The binder covered a helical surface on a HEAT repeat domain-containing protein from Oscillatoriales. That surface combined a nonpolar patch of isoleucine, proline and methionine with both basic and acidic side chains. The binder was a 94-residue minibinder.

Target sequence: MIEDKSVKTSNVQNSVISTGNVVGNITNTHSTSAQQKNLTEAAAEIQQLLAQLSQSYPTTTAKEKRDLAIKAIEEIDKNPDIKAKVINALRAGGTAALMELINNPVVRILTPMLDSLLEDAN

Starting binder: NNDRRERLILLGLMAQMEEMGVDMDDDMDDDMDDDMDDDDMNAEDLAKEFDTVEAMSAGGGGVSADTIKKKKKKVKKKLQKLAEKIARKMAAAQ

Every structure and binding verdict here came from computation, not from experiment.

Helix 1 of the starting binder supplied most of the interface. Its L8, I9 and L11 lay over the patch formed by target I70, I73, P112 and M113, while its R4, R5 and R7 paired with the target acids E74, D77 and D120. Binder L13 and Q16 met target R66, as did D51 from helix 2. Each mutant was built on, and compared with, the best design so far, called the incumbent. All swaps refer to binder residues.

## Mutant 1: R5Y+G12K

Binder R5 formed a salt bridge with target E74, and G12 grazed target R66, I109 and M113. Against the incumbent, R5Y+G12K was predicted to be far weaker.

No reliable bound arrangement emerged. Lysine may have crowded a tight space and put a positive charge beside target R66, while tyrosine could not replace the salt bridge. Either swap could have been responsible, and the starting design stayed.

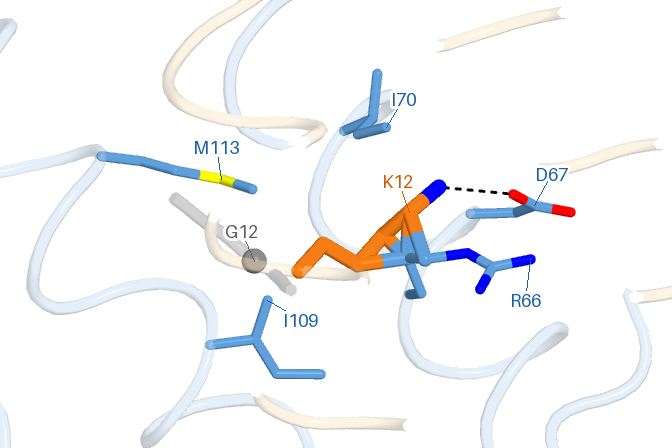
G12K with target R66, D67, I70, I109 and M113, showing the old residue in gray, the new one in orange and the target's residues in blue. Only one of the repeated predictions is pictured each time, with dashes for its possible hydrogen bonds; the text follows the consensus of the predictions, so the two can differ.

## Mutant 2: D27E+K69R

Binder D27, in a loop, and K69, in helix 3, had no lasting contact with the target. Under these swaps, the predicted affinity hardly moved.

Both kept their charge and stayed off the interface, which probably explained the result. A salt bridge appeared between binder E19 and target R108 without evident benefit. The incumbent stood.

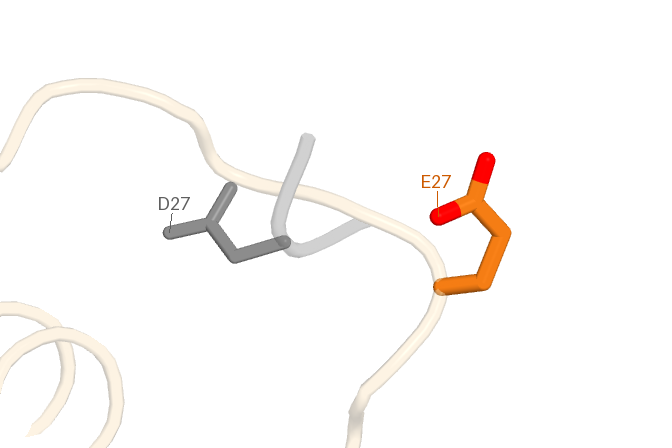
D27E, with the old binder laid onto the new pose and no target residue near enough to draw.

## Mutant 3: I9L+L11Q+L13F+F50K

Binder I9 rested on target I70, L11 on target P112 and M113, and L13 on target R66. Binder F50 brushed target A62 and R66. The computed effect on binding was strongly unfavorable.

The mutant could not be placed on the target with confidence. A polar glutamine over the nonpolar patch was a plausible cause, as was the extra bulk at position 13, but the swaps could not be separated. None was kept.

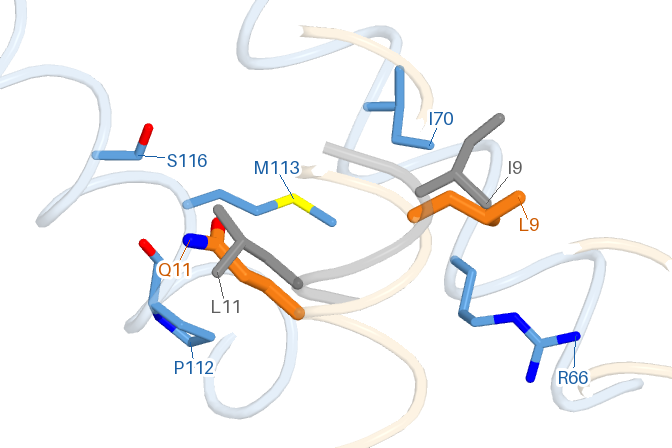
L11Q and I9L with target R66, I70, P112, M113 and S116.

## Mutant 4: R4M+G12A+D45N+K78R

Binder R4 made salt bridges to target D77 and D120, and G12 skimmed target R66, I109 and M113. Binder D45 and K78 lay outside the interface. Relative to the incumbent, modelled binding was stronger, and all four swaps were carried forward.

M4 settled against target I73 and D77, and A12 against target R66, while binder L11 lost target M113. N45 and R78 found no partner. Alanine's methyl group may have filled a small gap and steadied the helix, and methionine offered nonpolar packing, but the gain belonged to the set.

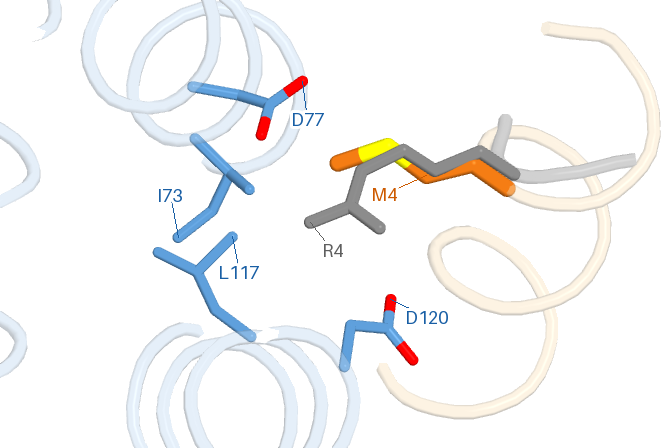
R4M with target I73, D77, L117 and D120.

## Mutant 5: A12G+F50M

Binder A12 leaned on target R66, and F50 on target A62. Under A12G+F50M, the expected affinity moved downward.

G12 made only glancing contact and M50 no consistent contact. Binder L11 regained target M113, but Q16 lost its hydrogen bond to the target A62 backbone and its packing against target I109. A flexible glycine may have loosened the stretch of helix that positions Q16, although F50M could have contributed. The incumbent remained.

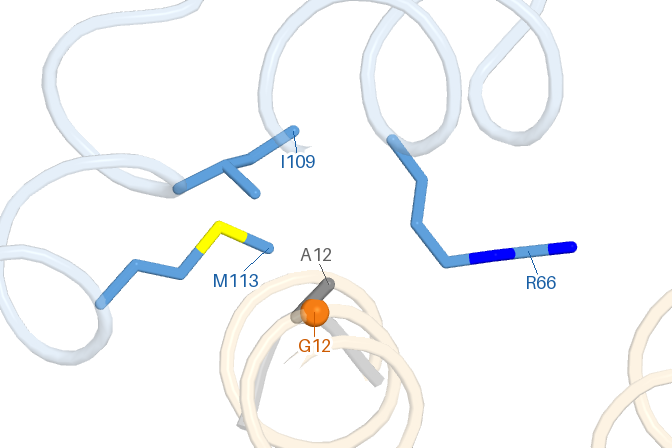
A12G with target R66, I109 and M113.

## Mutant 6: Q16Y

Binder Q16 hydrogen-bonded to target R66 and the backbone of target A62, and lay against target I109. The predicted effect of Q16Y was unfavorable.

Tyrosine kept the backbone bond and packed against target A62 and I109, but the bond to R66 was gone. Glutamine's amide can donate and accept hydrogen bonds through separate atoms, an arrangement the ring and its hydroxyl apparently could not reproduce. Q16 stayed.

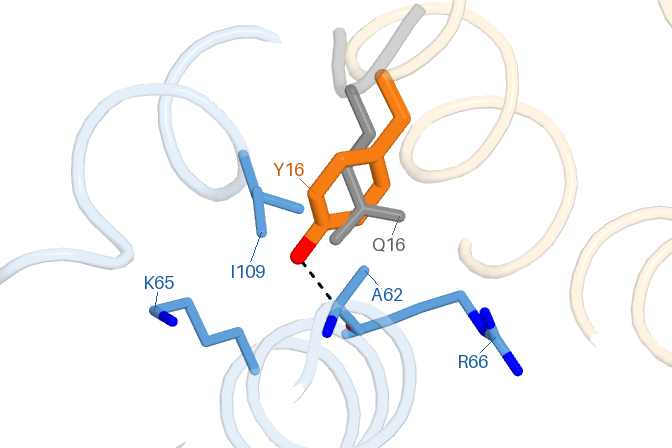
Q16Y with target A62, K65, R66 and I109.

## Mutant 7: L8V+D51Y

Binder L8 sat among target I70, I73 and M113, while D51 touched target K63 and formed a salt bridge with target R66. Compared with the incumbent, this mutant was computed to bind far more weakly.

V8 reached the same partners as leucine. Y51 lay against target A62, K63 and R66 with no salt bridge, and binder Q16 lost its hydrogen bond to R66. Disrupted polar bonding around that arginine seemed the likeliest cause, though the shorter valine may also have packed less well. Both swaps were dropped.

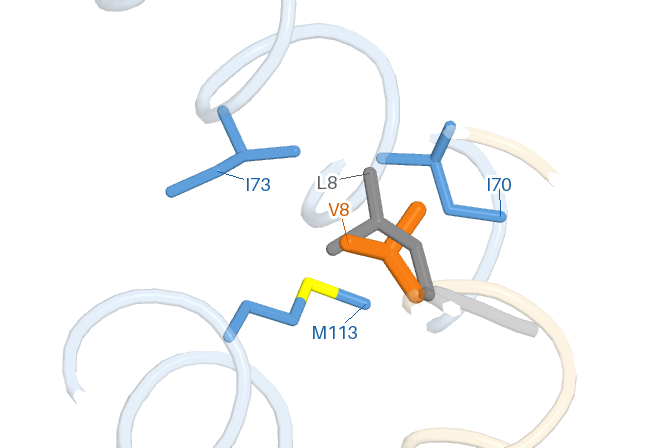
L8V with target I70, I73 and M113.

## Mutant 8: F50Q

Binder F50, in helix 2, rested against target A62. Under F50Q, the predicted affinity moved upward, and this mutant became the incumbent.

Q50 itself held no stable target contact. Binder Q16 gained packing against target R66, and binder D51 lost its contact with target K63. Removing the ring may have let these neighbors settle better around R66. Since the position 50 contact proved dispensable, A12G became the likelier source of the loss in mutant 5.

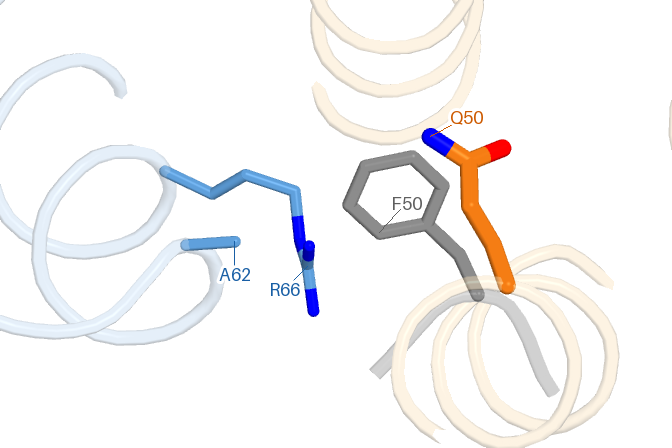
F50Q with target A62 and R66.

## Mutant 9: I9R+D27P

Binder I9 touched target I70, while loop residue D27 had no regular partner on the target. The modelled effect on binding was favorable, and both swaps joined the incumbent.

R9 still lay on target I70 and P27 stayed off the interface, so the contacts did not explain the gain. Arginine may have suited nearby target acids such as D67, or proline may have restrained the loop.

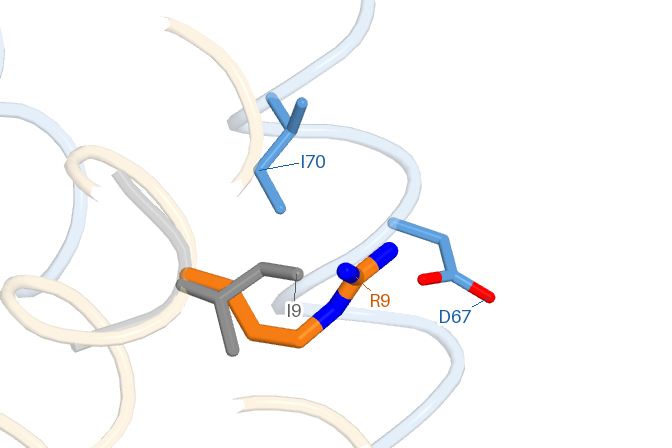
I9R with target D67 and I70.

## Mutant 10: D3L+E44A

Neither binder D3, in helix 1, nor E44, in helix 2, engaged the target steadily. Set against the incumbent, D3L+E44A was predicted to be weaker.

The new residues were likewise unengaged, but the binder shifted. Its M4 moved from target D77 to D120, R9 paired with target E74, and A12 reached target I70. Meanwhile binder R7 lost its salt bridge to target D120, and L8 lost target I70. The cost was presumably indirect, arising from this change in seating. Neither swap was kept.

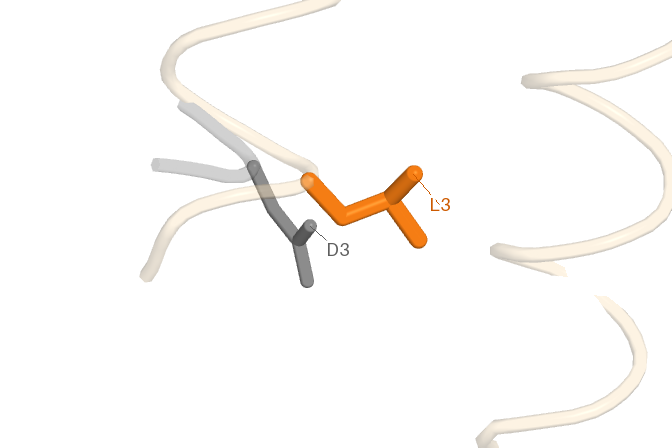
D3L, with the old binder superimposed on the new pose and no target residue in drawing range.

## Mutant 11: Q16A+G59S

Binder Q16 hydrogen-bonded to the target's A62 backbone and R66, and packed against its R66 and I109. Binder G59 lay off the interface. Under these swaps, the computed affinity fell steeply.

A16 retained only packing against target R66, S59 gained no partner, and the pose changed. Loss of the amide's hydrogen bonds was the probable cause, in line with Q16Y, although G59S was not tested alone. The incumbent held.

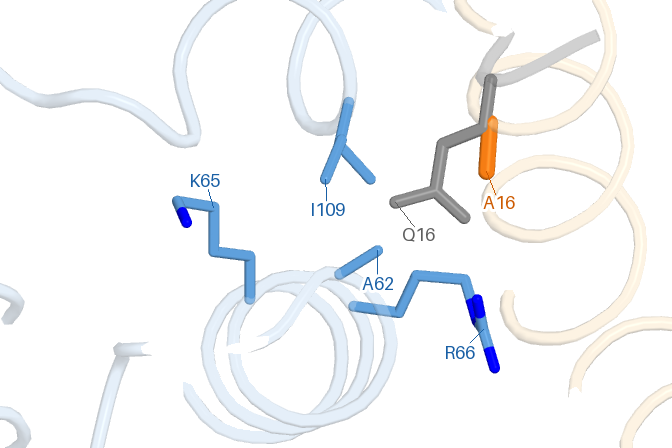
Q16A with target A62, K65, R66 and I109.

## Mutant 12: T52A

Binder T52, next to D51 in helix 2, made no persistent target contact. The predicted effect of T52A was essentially null.

A52 made none either, suggesting that this side chain mattered little despite its neighbor's role. The swap was not adopted.

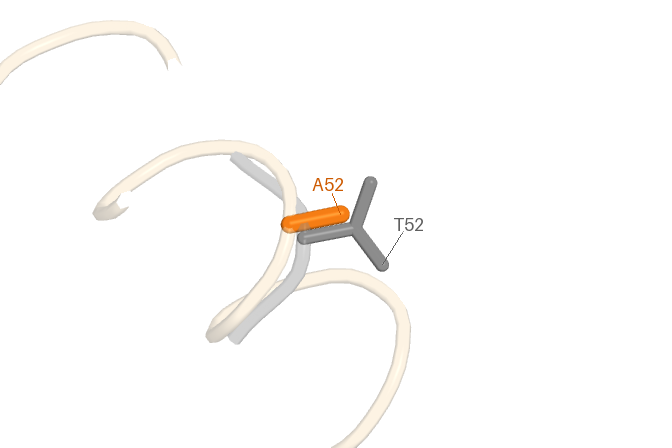
T52A, with no target residue close enough to draw.

## Mutant 13: Q16A+A58L

Binder Q16 linked target A62, R66 and I109, whereas A58, in helix 2, had no steady partner. Versus the incumbent, expected binding was far weaker.

Neither A16 nor L58 maintained contact with the target. Another large loss with Q16A, now beside a different companion swap, pointed toward the missing glutamine. The incumbent was unchanged.

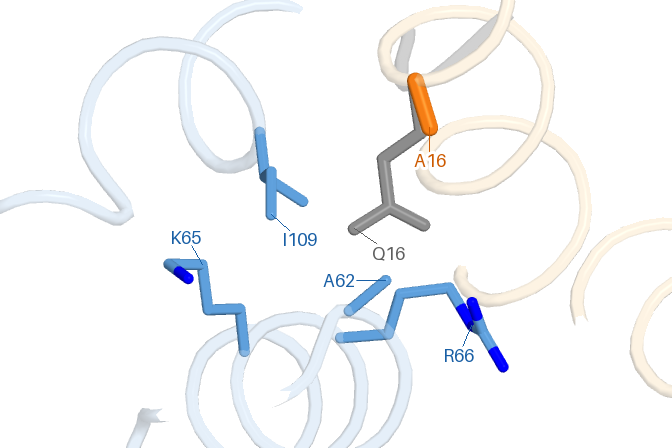
Q16A beside target A62, K65, R66 and I109.

## Mutant 14: K74R

Binder K74 sat in helix 3, outside the interface. Under K74R, the modelled affinity stayed about level.

The arginine preserved the charge and also remained unengaged. A hydrogen bond from binder R7 to target S116 disappeared at no clear cost, so it was probably a minor contributor. The incumbent kept its lysine.

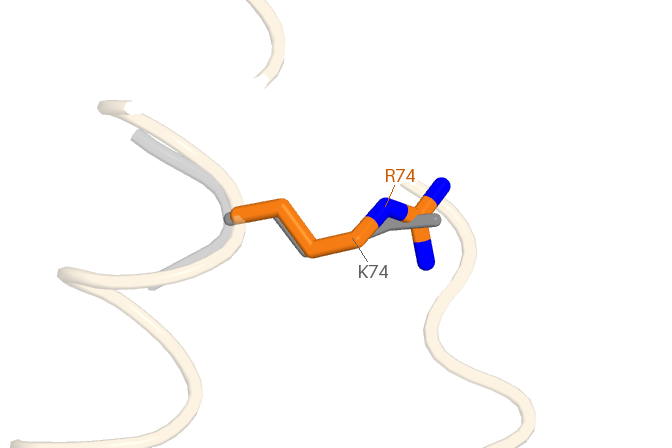
K74R, with no target residue near enough to show.

## Mutant 15: A58L

Binder A58, which had no sustained target contact, was swapped alone. The computed effect on binding was close to null.

L58 stayed off the target, although the pose shifted. Because leucine was tolerated here, the large loss in mutant 13 was best attributed to Q16A. A58L was not carried forward.

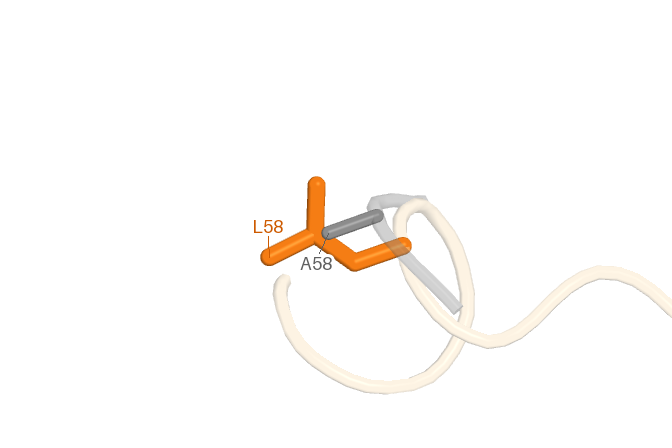
A58L, with no target residue within drawing distance.

## Mutant 16: M4G+R5W+L8F+E19H

Binder M4 touched target D77, R5 paired with target E74, L8 nestled among target I70, I73 and M113, and E19 just reached target R108. Against the incumbent, predicted binding was weaker.

In a shifted pose, G4 lost contact, W5 lay on target I73 and E74 without a salt bridge, and F8 kept target I73 and M113 but not I70. H19 packed against target R108 and hydrogen-bonded to it. The losses early in helix 1 apparently outweighed the new contacts, though no single swap could be blamed. All were discarded.

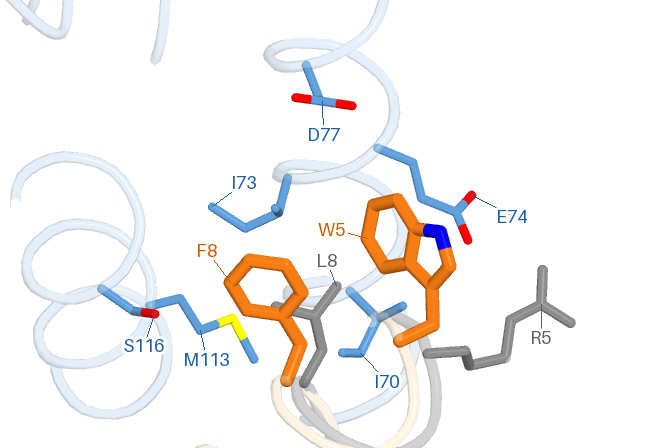
L8F and R5W with target I70, I73, E74, D77, M113 and S116, the old binder laid onto the new pose.

## Mutant 17: D3L+D38V

Binder D3 and loop residue D38 both lacked stable target contacts. Under D3L+D38V, the expected affinity did not move appreciably.

L3 and V38 also stayed clear of the interface. The tolerance of D3L here suggested that E44A, alone or in combination with it, lay behind the loss in mutant 10. The incumbent stood.

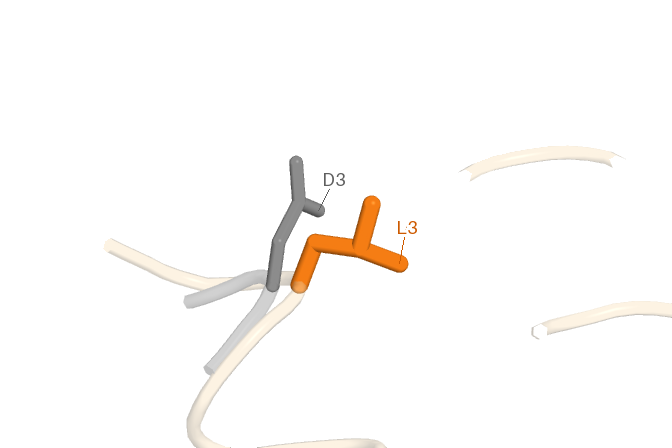
D3L, with no target residue close enough to appear.

## Mutant 18: Q16A+G61A

Binder Q16 held its hydrogen bonds to target A62 and R66 and its packing against target R66 and I109. Binder G61 lay in a loop outside the interface. The predicted effect of the pair was strongly unfavorable.

Neither alanine engaged the target, and the pose shifted. Binder D51 regained target K63 and binder E54 formed a salt bridge with target R66, but these apparently could not substitute for the glutamine. The incumbent was retained.

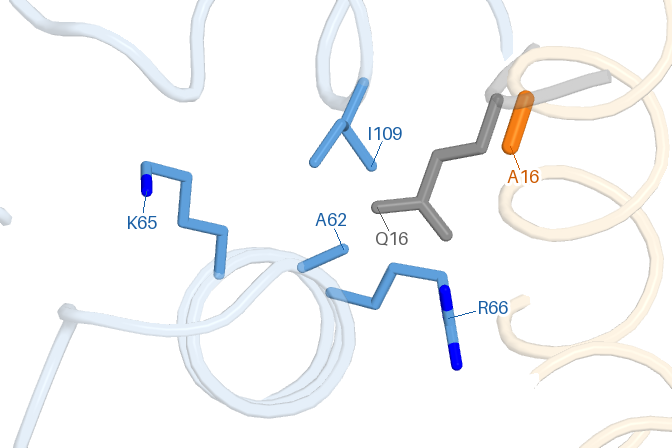
Q16A among target A62, K65, R66 and I109.

## The resulting design

The best design overall was mutant 9, which carried R4M+I9R+G12A+D27P+D45N+F50Q+K78R. It was predicted to bind far better than the start, with a confidently modelled interface.

Final binder: NNDMRERLRLLALMAQMEEMGVDMDDPMDDDMDDDMDDDDMNAENLAKEQDTVEAMSAGGGGVSADTIKKKKKKVKKRLQKLAEKIARKMAAAQ

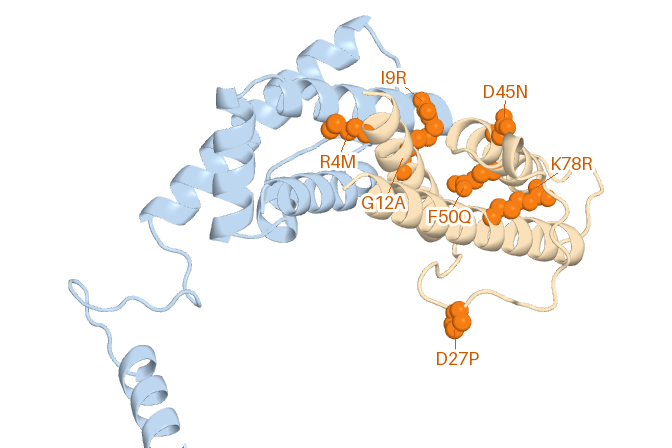
The whole final complex, with the target in pale blue, the binder in pale orange and the side chains that differ from the start as orange spheres.

## What the predictions favored

The clearest preference centered on target R66. The predictions favored glutamine at binder position 16, bonding to both R66 and the target A62 backbone. Tyrosine did worse there, and every mutant with alanine did far worse. The better designs also met R66 with a small alanine at 12, leucine at 13 and an acidic aspartate at 51, although that evidence came from combined swaps. At position 50, glutamine beat phenylalanine in a single swap without holding the target itself.

Along the rest of helix 1, the favored design covered target I70, I73, P112 and M113 with leucines at 8 and 11, and paired arginines at 5 and 7 with target E74 and D120. Methionine at 4 and arginine at 9 supplied further packing, each having arrived in an improved set. Swaps outside the interface were mostly neutral, with D3L+E44A a warning that they could still disturb the pose.

Above all, the predictions argued against replacing binder Q16. Less certainly, because these swaps came in groups, they argued against lysine or glycine at 12, a polar residue at 11, a smaller or bulkier residue at 8, and aromatic rings in place of the salt bridges at 5 and 51.